# Reviewing an antibody Fv against a Clostridium HTH cro/C1-type domain-containing protein

A helical leucine, offering both a nonpolar side chain and an accessible backbone, marked the site on this Clostridium HTH cro/C1-type domain-containing protein where the starting Fv sat.

Target sequence: MNDLECSEFCKIIKCMKKTLWLWEFDRIIPHPNSIKKICDNFNVKLEYFDYYYKWYFSDYEKAFLKWKNKNNFSYEECALILNTYASTLSSFVHKKYKPSYEFYMKLKENGIIQN

Starting design: VH: EVQLQQSGPELVKPGASVKMSCKASGYTFTKYLMHWVKQKPGQGLEWIGYIVPVKGYTKYNEKFKGKATLTSDKSSSTAYMELSSLTSEDSAVYYCARNHSFDYWGQGTLVTVSA VL: DIVMTQSPATLSVTPGDRVSLSCRASQSVSSSLHWYRQKSHESPRLLIKYASTLESGIPSRFSGSGSGSDFTLSINSVEPEDVGVYYCQNSGGYPYTFGSGTKLEIK

Predicted starting complex, target first:
Amino acid sequence: MNDLECSEFCKIIKCMKKTLWLWEFDRIIPHPNSIKKICDNFNVKLEYFDYYYKWYFSDYEKAFLKWKNKNNFSYEECALILNTYASTLSSFVHKKYKPSYEFYMKLKENGIIQN
Amino acid sequence: EVQLQQSGPELVKPGASVKMSCKASGYTFTKYLMHWVKQKPGQGLEWIGYIVPVKGYTKYNEKFKGKATLTSDKSSSTAYMELSSLTSEDSAVYYCARNHSFDYWGQGTLVTVSA
Amino acid sequence: DIVMTQSPATLSVTPGDRVSLSCRASQSVSSSLHWYRQKSHESPRLLIKYASTLESGIPSRFSGSGSGSDFTLSINSVEPEDVGVYYCQNSGGYPYTFGSGTKLEIK
């Protein structure tokens, strides 16, 4: 990718960042795989768009488990605090599904994940 | 029928402490968070904090750390709030409220701090 | 802290009117936004939870919409018993915060 195309792509990335911000307020969040493709193609860090994307592709369960163990909480107690189900947390820890932005926000808002 | 019955009104002098209660009935006390909310006369609502009755874990609004202390008694299904070092700014109605969405509220405890 | 801004501060209406109350958050709370009505000398009562879910026992004339930072409570035909102060409340971030309220009056 040459310098002229880079300038054009930087404008596109900034537009996408603004669109992502609008989609967050409208509850339409681009899928992390799509963001990763853009980041890989344009050599842009995932956290430029939102820290959620960096976290999504990390060992995302570690912060939750550290918090759970520090407080000696059961899964049921964690579910109560996070306003979710113990089965959802178990599935999350065992990576049976990838976490949503809404679930990421629950962790962030409780101080479990820091940007 | 879910009910939150709060203790009666308190008239207290500046510098004193007061402890009020919120007795829960009609549900399993340990399965829900208990929140506390302040409302000064003719004014809006301020969140104080919550307690997780099963383990006594608390989370406070930073504004109320050192002012409010939340405790609970599982055997009597009662949550407590103690306010210390009272000033005229503490004169308010104090509510307990259940769950993250505050689906049930107590009737309120009026605290009047008067010289 | 997430600031919840409600407008208008006071709304004077005639029974049967359709009204909308606005609540704006200073940052996204996703759908973790609840609406309460407080009648004079009473505790608040939950009307709408999680932006749009009608609480059991609340009349269907009440509805909620919005997500992220802009939320609306609608009453499609105001009744005299709807008089009171309406609060929105953030539970999407700590501390939980309330708007300053919208007072609904009958002309």

All structures and binding changes came from computational prediction, and none was measured at the bench. H: and L: mark the antibody's heavy and light chains, unprefixed residues belong to the target, and numbering is sequential along each chain.

## 1. H:Lys31Asn

H:Lys31, in CDR-H1, only grazed Leu80. Asparagine there was predicted to weaken binding greatly. The candidate could not be placed reliably on the target, and the lysine's faint contact did not explain so large a loss.

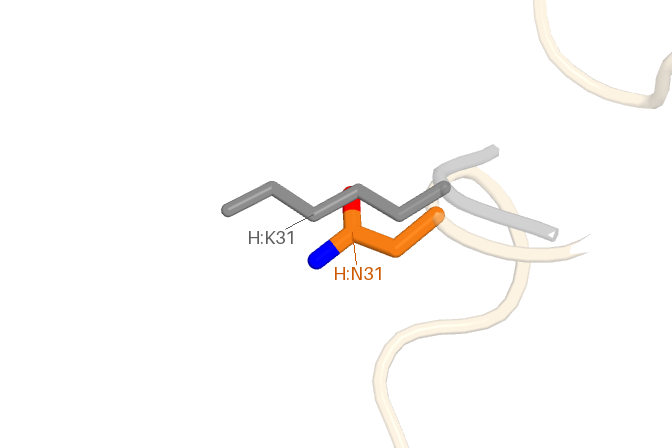
H:Lys31Asn is overlaid on the earlier pose, old side chain gray and new orange, with no target residue (blue in other close-ups) near enough to draw. Only one of the repeated predictions is pictured each time, with dashes for its possible hydrogen bonds; some don't hold up in repeat predictions, and the text doesn't count them.

## 2. H:Leu33Glu

H:Leu33, also in CDR-H1, rested against Leu80. With glutamate in its place, predicted affinity fell steeply. No dependable binding geometry emerged, probably because a carboxylate is costly to bury against a nonpolar side chain.

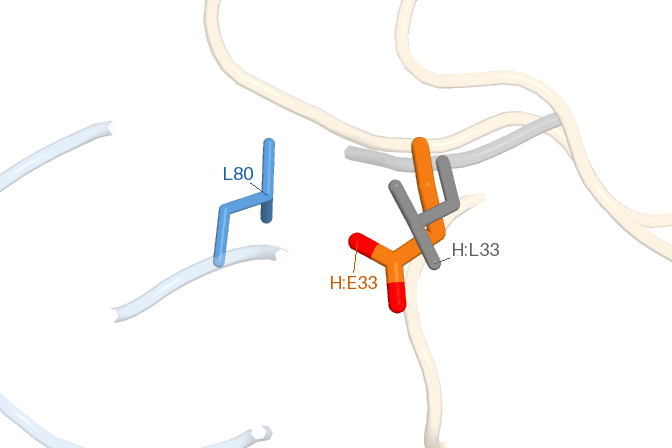
H:Leu33Glu is shown with Leu80.

## 3. H:Tyr50Ala

In CDR-H2, H:Tyr50 made glancing contact with Ile81 and Asn110. The alanine candidate was expected to be a weaker binder. Its position on the target was uncertain; the lost ring may have supported neighboring loops.

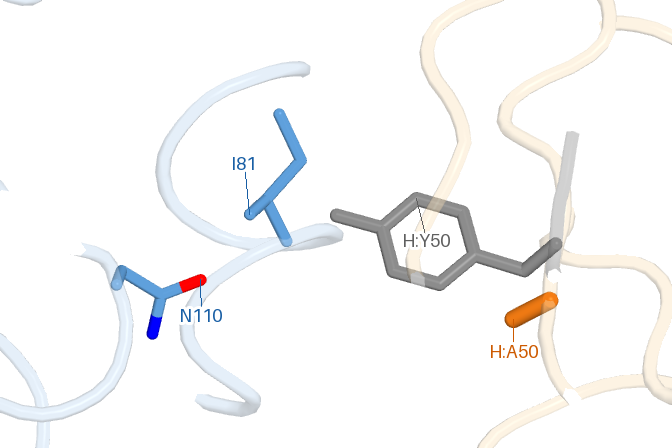
H:Tyr50Ala is shown with Ile81 and Asn110.

## 4. H:Leu33Val/L:Gly92His

This candidate shortened the leucine lying against Leu80 and added a ring at L:Gly92, a CDR-L3 residue that skimmed Glu109. The pair was predicted to weaken binding sharply, leaving the start as the best design so far. No convincing complex formed, and the loss could not be assigned to either mutation alone.

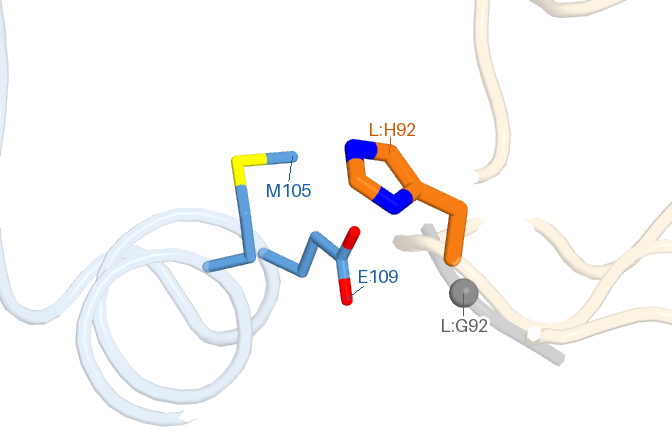
L:Gly92His is overlaid on the earlier pose beside Met105 and Glu109.

## 5. L:Gly92Met

The same glycine at the edge of Glu109 was next changed alone, to methionine. Predicted affinity rose, and this became the best design so far. L:Met92 settled against Met105, while the backbone of L:Tyr94 gained a hydrogen bond to Glu109. The flexible, nonpolar side chain probably covered surface that glycine could not reach and helped seat the loop.

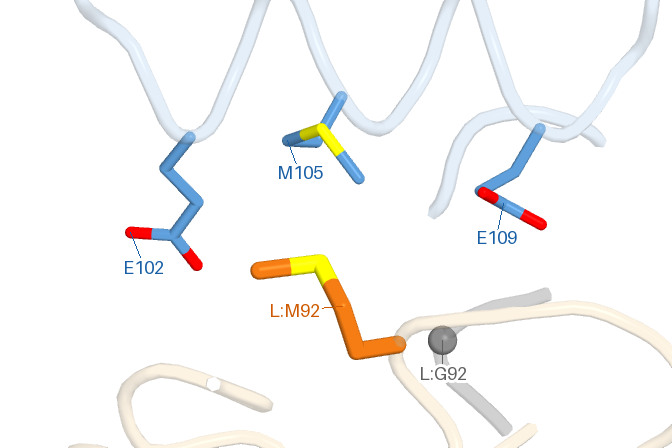
L:Gly92Met is shown with Glu102, Met105 and Glu109.

## 6. H:Leu33Arg/L:Tyr50Asn

H:Leu33 lay against Leu80, and L:Tyr50 in CDR-L2 hydrogen-bonded to Asn83. Replacing both was predicted to weaken binding relative to candidate 5.

H:Arg33 hydrogen-bonded to the backbone of Leu80 and Ile81, but L:Asn50 found no lasting partner. H:His100 traded its bond to the Leu80 backbone for one to Asn83, H:Lys59 bonded to the Glu109 backbone, and H:Val52 left Ile81. The new polar contacts apparently did not repay those lost, though each mutation's share was unknown.

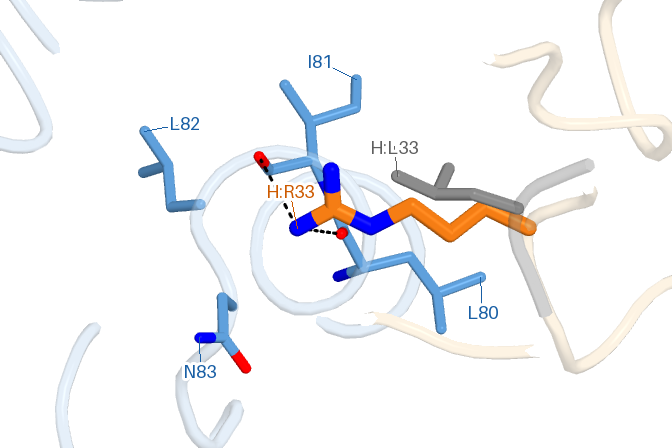
H:Leu33Arg is shown with Leu80, Ile81, Leu82 and Asn83.

## 7. H:Leu33Asn

Here the leucine against Leu80 became asparagine, similar in size but polar. This candidate was expected to be a much weaker binder.

H:Asn33 still touched Leu80 and hydrogen-bonded to its backbone, but the Fv shifted. H:Tyr50 and H:Lys59 bonded to the backbone of Ile81 and Glu109, respectively, H:Val52 met Leu80, and L:Ser69 came away from Phe25. Together with the glutamate result, this suggested that nonpolar fit at H:33 mattered more than added hydrogen bonds.

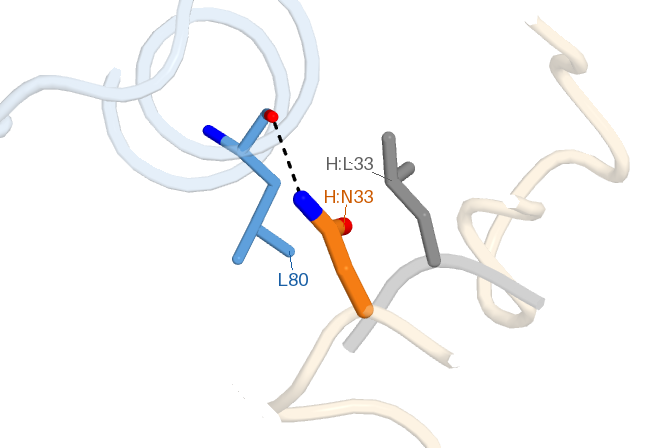
H:Leu33Asn is shown with Leu80.

## 8. H:Tyr57Ile

The ring of H:Tyr57 in CDR-H2 spanned Phe73 and Ile81. Predicted affinity fell with isoleucine. The new side chain kept Phe73 but lost Ile81, so nonpolar character seemed insufficient without the ring's reach.

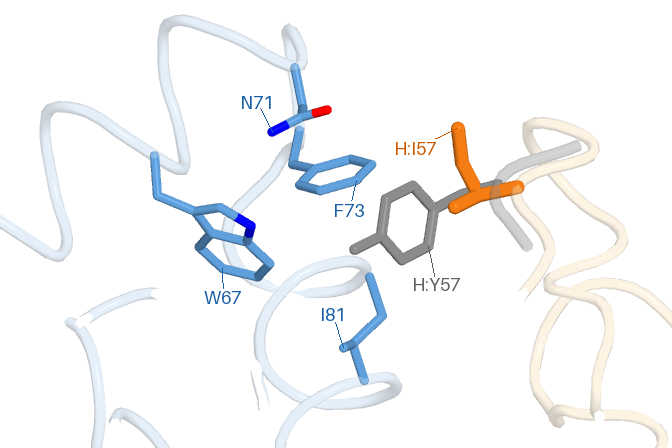
H:Tyr57Ile is shown with Trp67, Asn71, Phe73 and Ile81.

## 9. L:Gly93Ser

L:Gly93 in CDR-L3 lightly brushed Glu109. Serine was predicted to weaken binding. It pressed more closely on Glu109, but the hydrogen bond from the L:Tyr94 backbone to that glutamate disappeared. Glycine may have allowed the spacing or loop shape that the bond required.

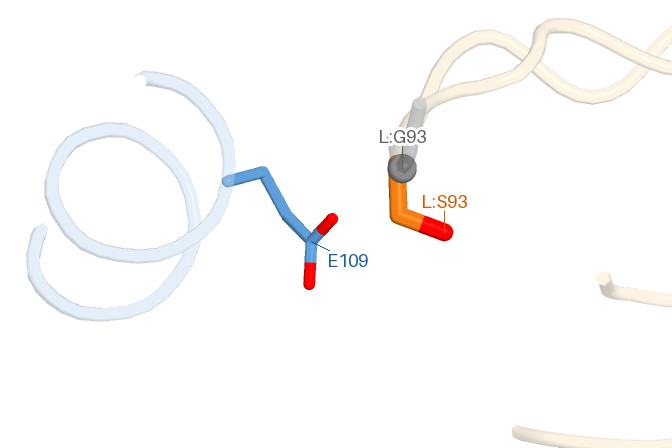
L:Gly93Ser is shown with Glu109.

## 10. L:Ser28Thr

L:Ser28 in CDR-L1 lay just within reach of Glu24 and Phe25. Threonine left predicted affinity about the same, and candidate 5 remained the best design so far. L:Thr28 only grazed Glu24, so the extra methyl group probably had little to engage at this rim.

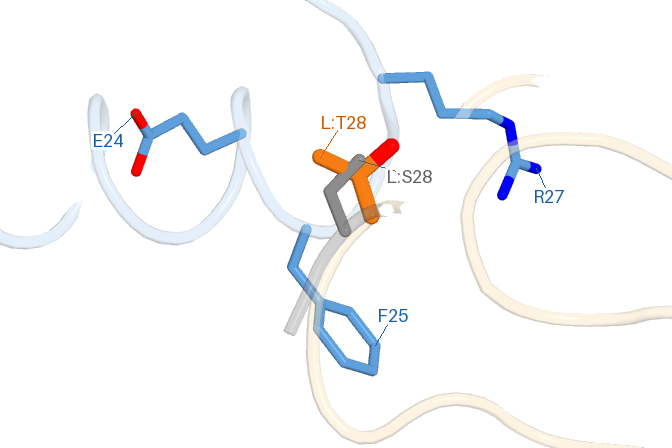
L:Ser28Thr is shown with Glu24, Phe25 and Arg27.

## 11. H:Tyr32His/L:Tyr94Phe

H:Tyr32 in CDR-H1 scarcely met Leu80, while L:Tyr94 lay against Glu109 and bonded to it through the backbone. The double mutant was expected to be a stronger binder, and both mutations were carried forward.

L:Phe94 kept the same Glu109 contacts without the hydroxyl, and H:His32 remained marginal to Leu80. In CDR-H3, H:His100 gained a hydrogen bond to the Ile81 backbone. A small loop adjustment might explain the gain, but this candidate could not separate the mutations.

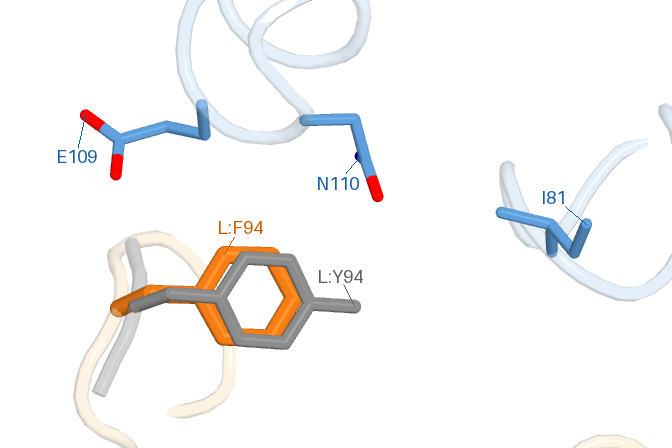
L:Tyr94Phe is shown with Ile81, Glu109 and Asn110.

## 12. L:Ser32Asn

L:Ser32 in CDR-L1 made only slight contact with Glu102. Predicted affinity held roughly steady with asparagine, which was not kept. L:Asn32 did hydrogen-bond to Glu102, but that bond may merely have replaced bonds to water.

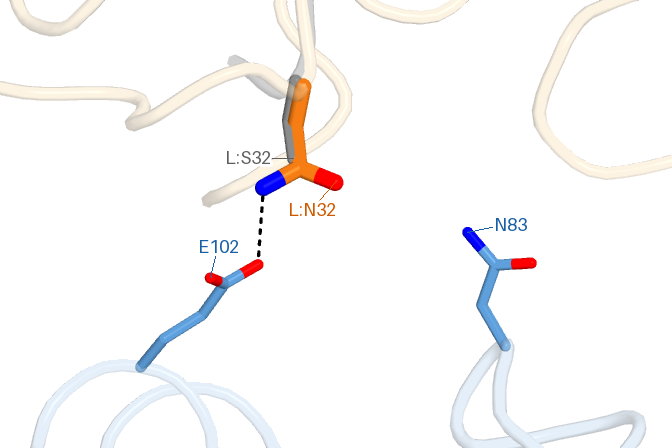
L:Ser32Asn is shown with Asn83 and Glu102.

## 13. L:Ser30Phe

L:Ser30 in CDR-L1 had hydrogen-bonded to Arg27 at the start, but in the best design so far it just skimmed Glu102. Phenylalanine was predicted to strengthen binding and was retained.

Its ring lay against Tyr101, Glu102 and Met105. Nearby, L:Met92 added contact with Lys106, and framework residue L:Ser67 hydrogen-bonded to Arg27. The ring probably extended the nonpolar patch that L:Met92 had begun around Met105.

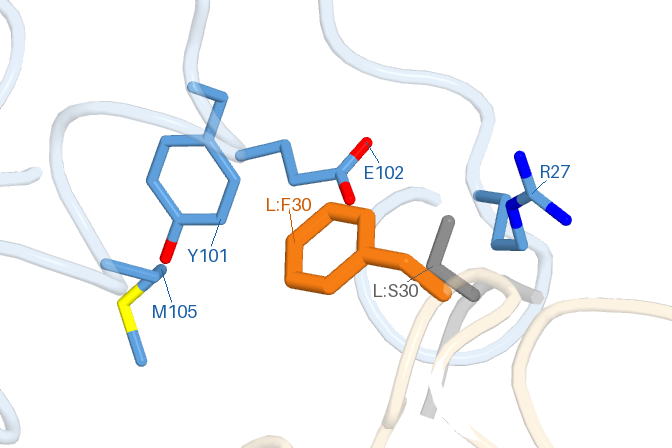
L:Ser30Phe is shown with Arg27, Tyr101, Glu102 and Met105.

## 14. L:Phe94Tyr

This candidate restored the hydroxyl to L:Phe94, which rested on Glu109 and bonded to it through the backbone. Predicted affinity was essentially unchanged, so phenylalanine stayed. Tyrosine made the same contacts, suggesting that either ring served. That pointed tentatively to H:His32 as the source of candidate 11's gain, although the background had since changed.

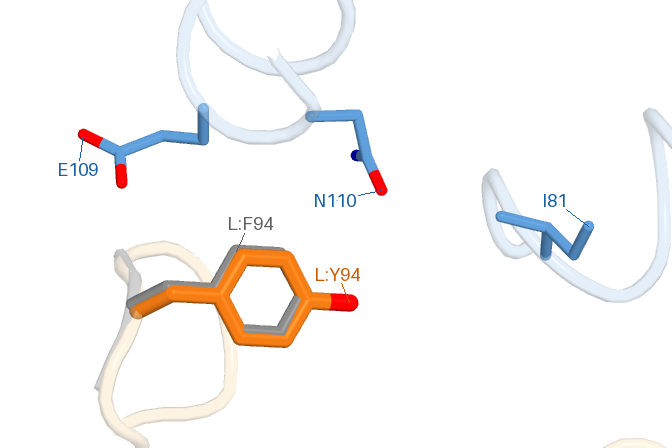
L:Phe94Tyr is shown with Ile81, Glu109 and Asn110.

## 15. H:Lys59His

H:Lys59 in CDR-H2 sat at the fringe of Glu109. The histidine candidate was expected to bind about equally well and was not adopted. H:His59 only brushed Glu109 and Asn110, so the lysine's charge had probably contributed little.

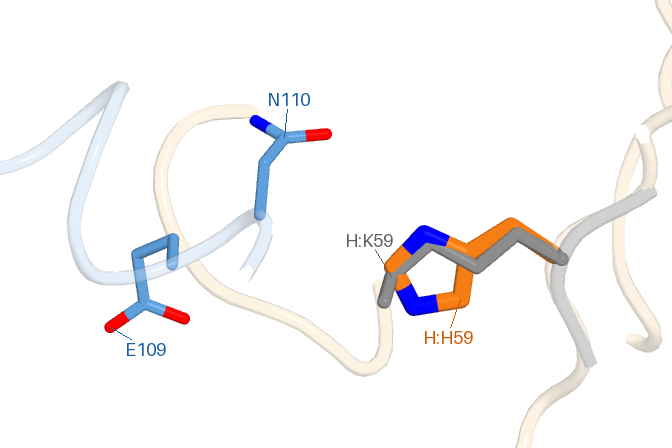
H:Lys59His is shown with Glu109 and Asn110.

## The final design and what the predictions favored

Candidate 13 was the best overall. It carried H:Tyr32His/L:Ser30Phe/L:Gly92Met/L:Tyr94Phe, had a confidently modelled interface, and was expected to be a much stronger binder than the start.

Final design: VH: EVQLQQSGPELVKPGASVKMSCKASGYTFTKHLMHWVKQKPGQGLEWIGYIVPVKGYTKYNEKFKGKATLTSDKSSSTAYMELSSLTSEDSAVYYCARNHSFDYWGQGTLVTVSA VL: DIVMTQSPATLSVTPGDRVSLSCRASQSVFSSLHWYRQKSHESPRLLIKYASTLESGIPSRFSGSGSGSDFTLSINSVEPEDVGVYYCQNSMGFPYTFGSGTKLEIK

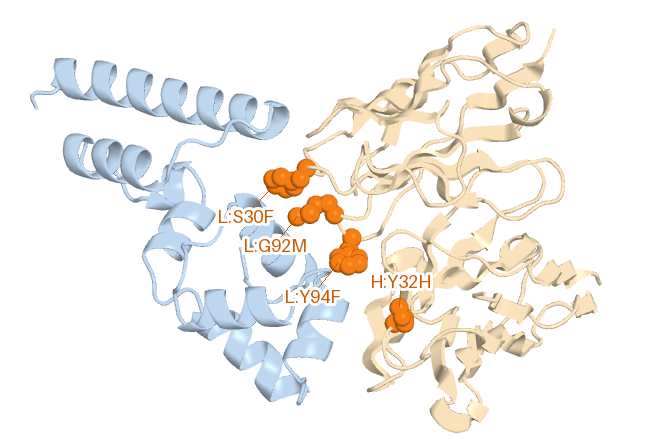
The final complex is shown with the target pale blue, the binder pale orange and side chains that differ from the start as orange spheres.

On the heavy chain, the predictions favored leucine at H:33 against Leu80 and a broad aromatic ring at H:57 across Phe73 and Ile81. Around these, H:Val52 met Ile81, H:Val54 met Glu77, H:Lys55 formed a salt bridge with Glu77, and H:His100 bonded to the Leu80 and Ile81 backbone, though those supporting positions were never varied. Histidine at H:32 possibly helped indirectly.

On the light chain, they favored nonpolar cover around Met105, with an aromatic ring at L:30 and a flexible methionine at L:92. Glycine at L:93 and either phenylalanine or tyrosine at L:94 preserved the backbone bond to Glu109, while L:Tyr50 and L:Ser67 supplied hydrogen bonds to Asn83 and Arg27.

The predictions argued against polar or charged residues at H:33, smaller side chains at H:50 or H:57, asparagine at H:31 and serine at L:93. An added hydrogen bond was no guarantee of higher predicted affinity, especially when it came at the expense of a fitted nonpolar contact.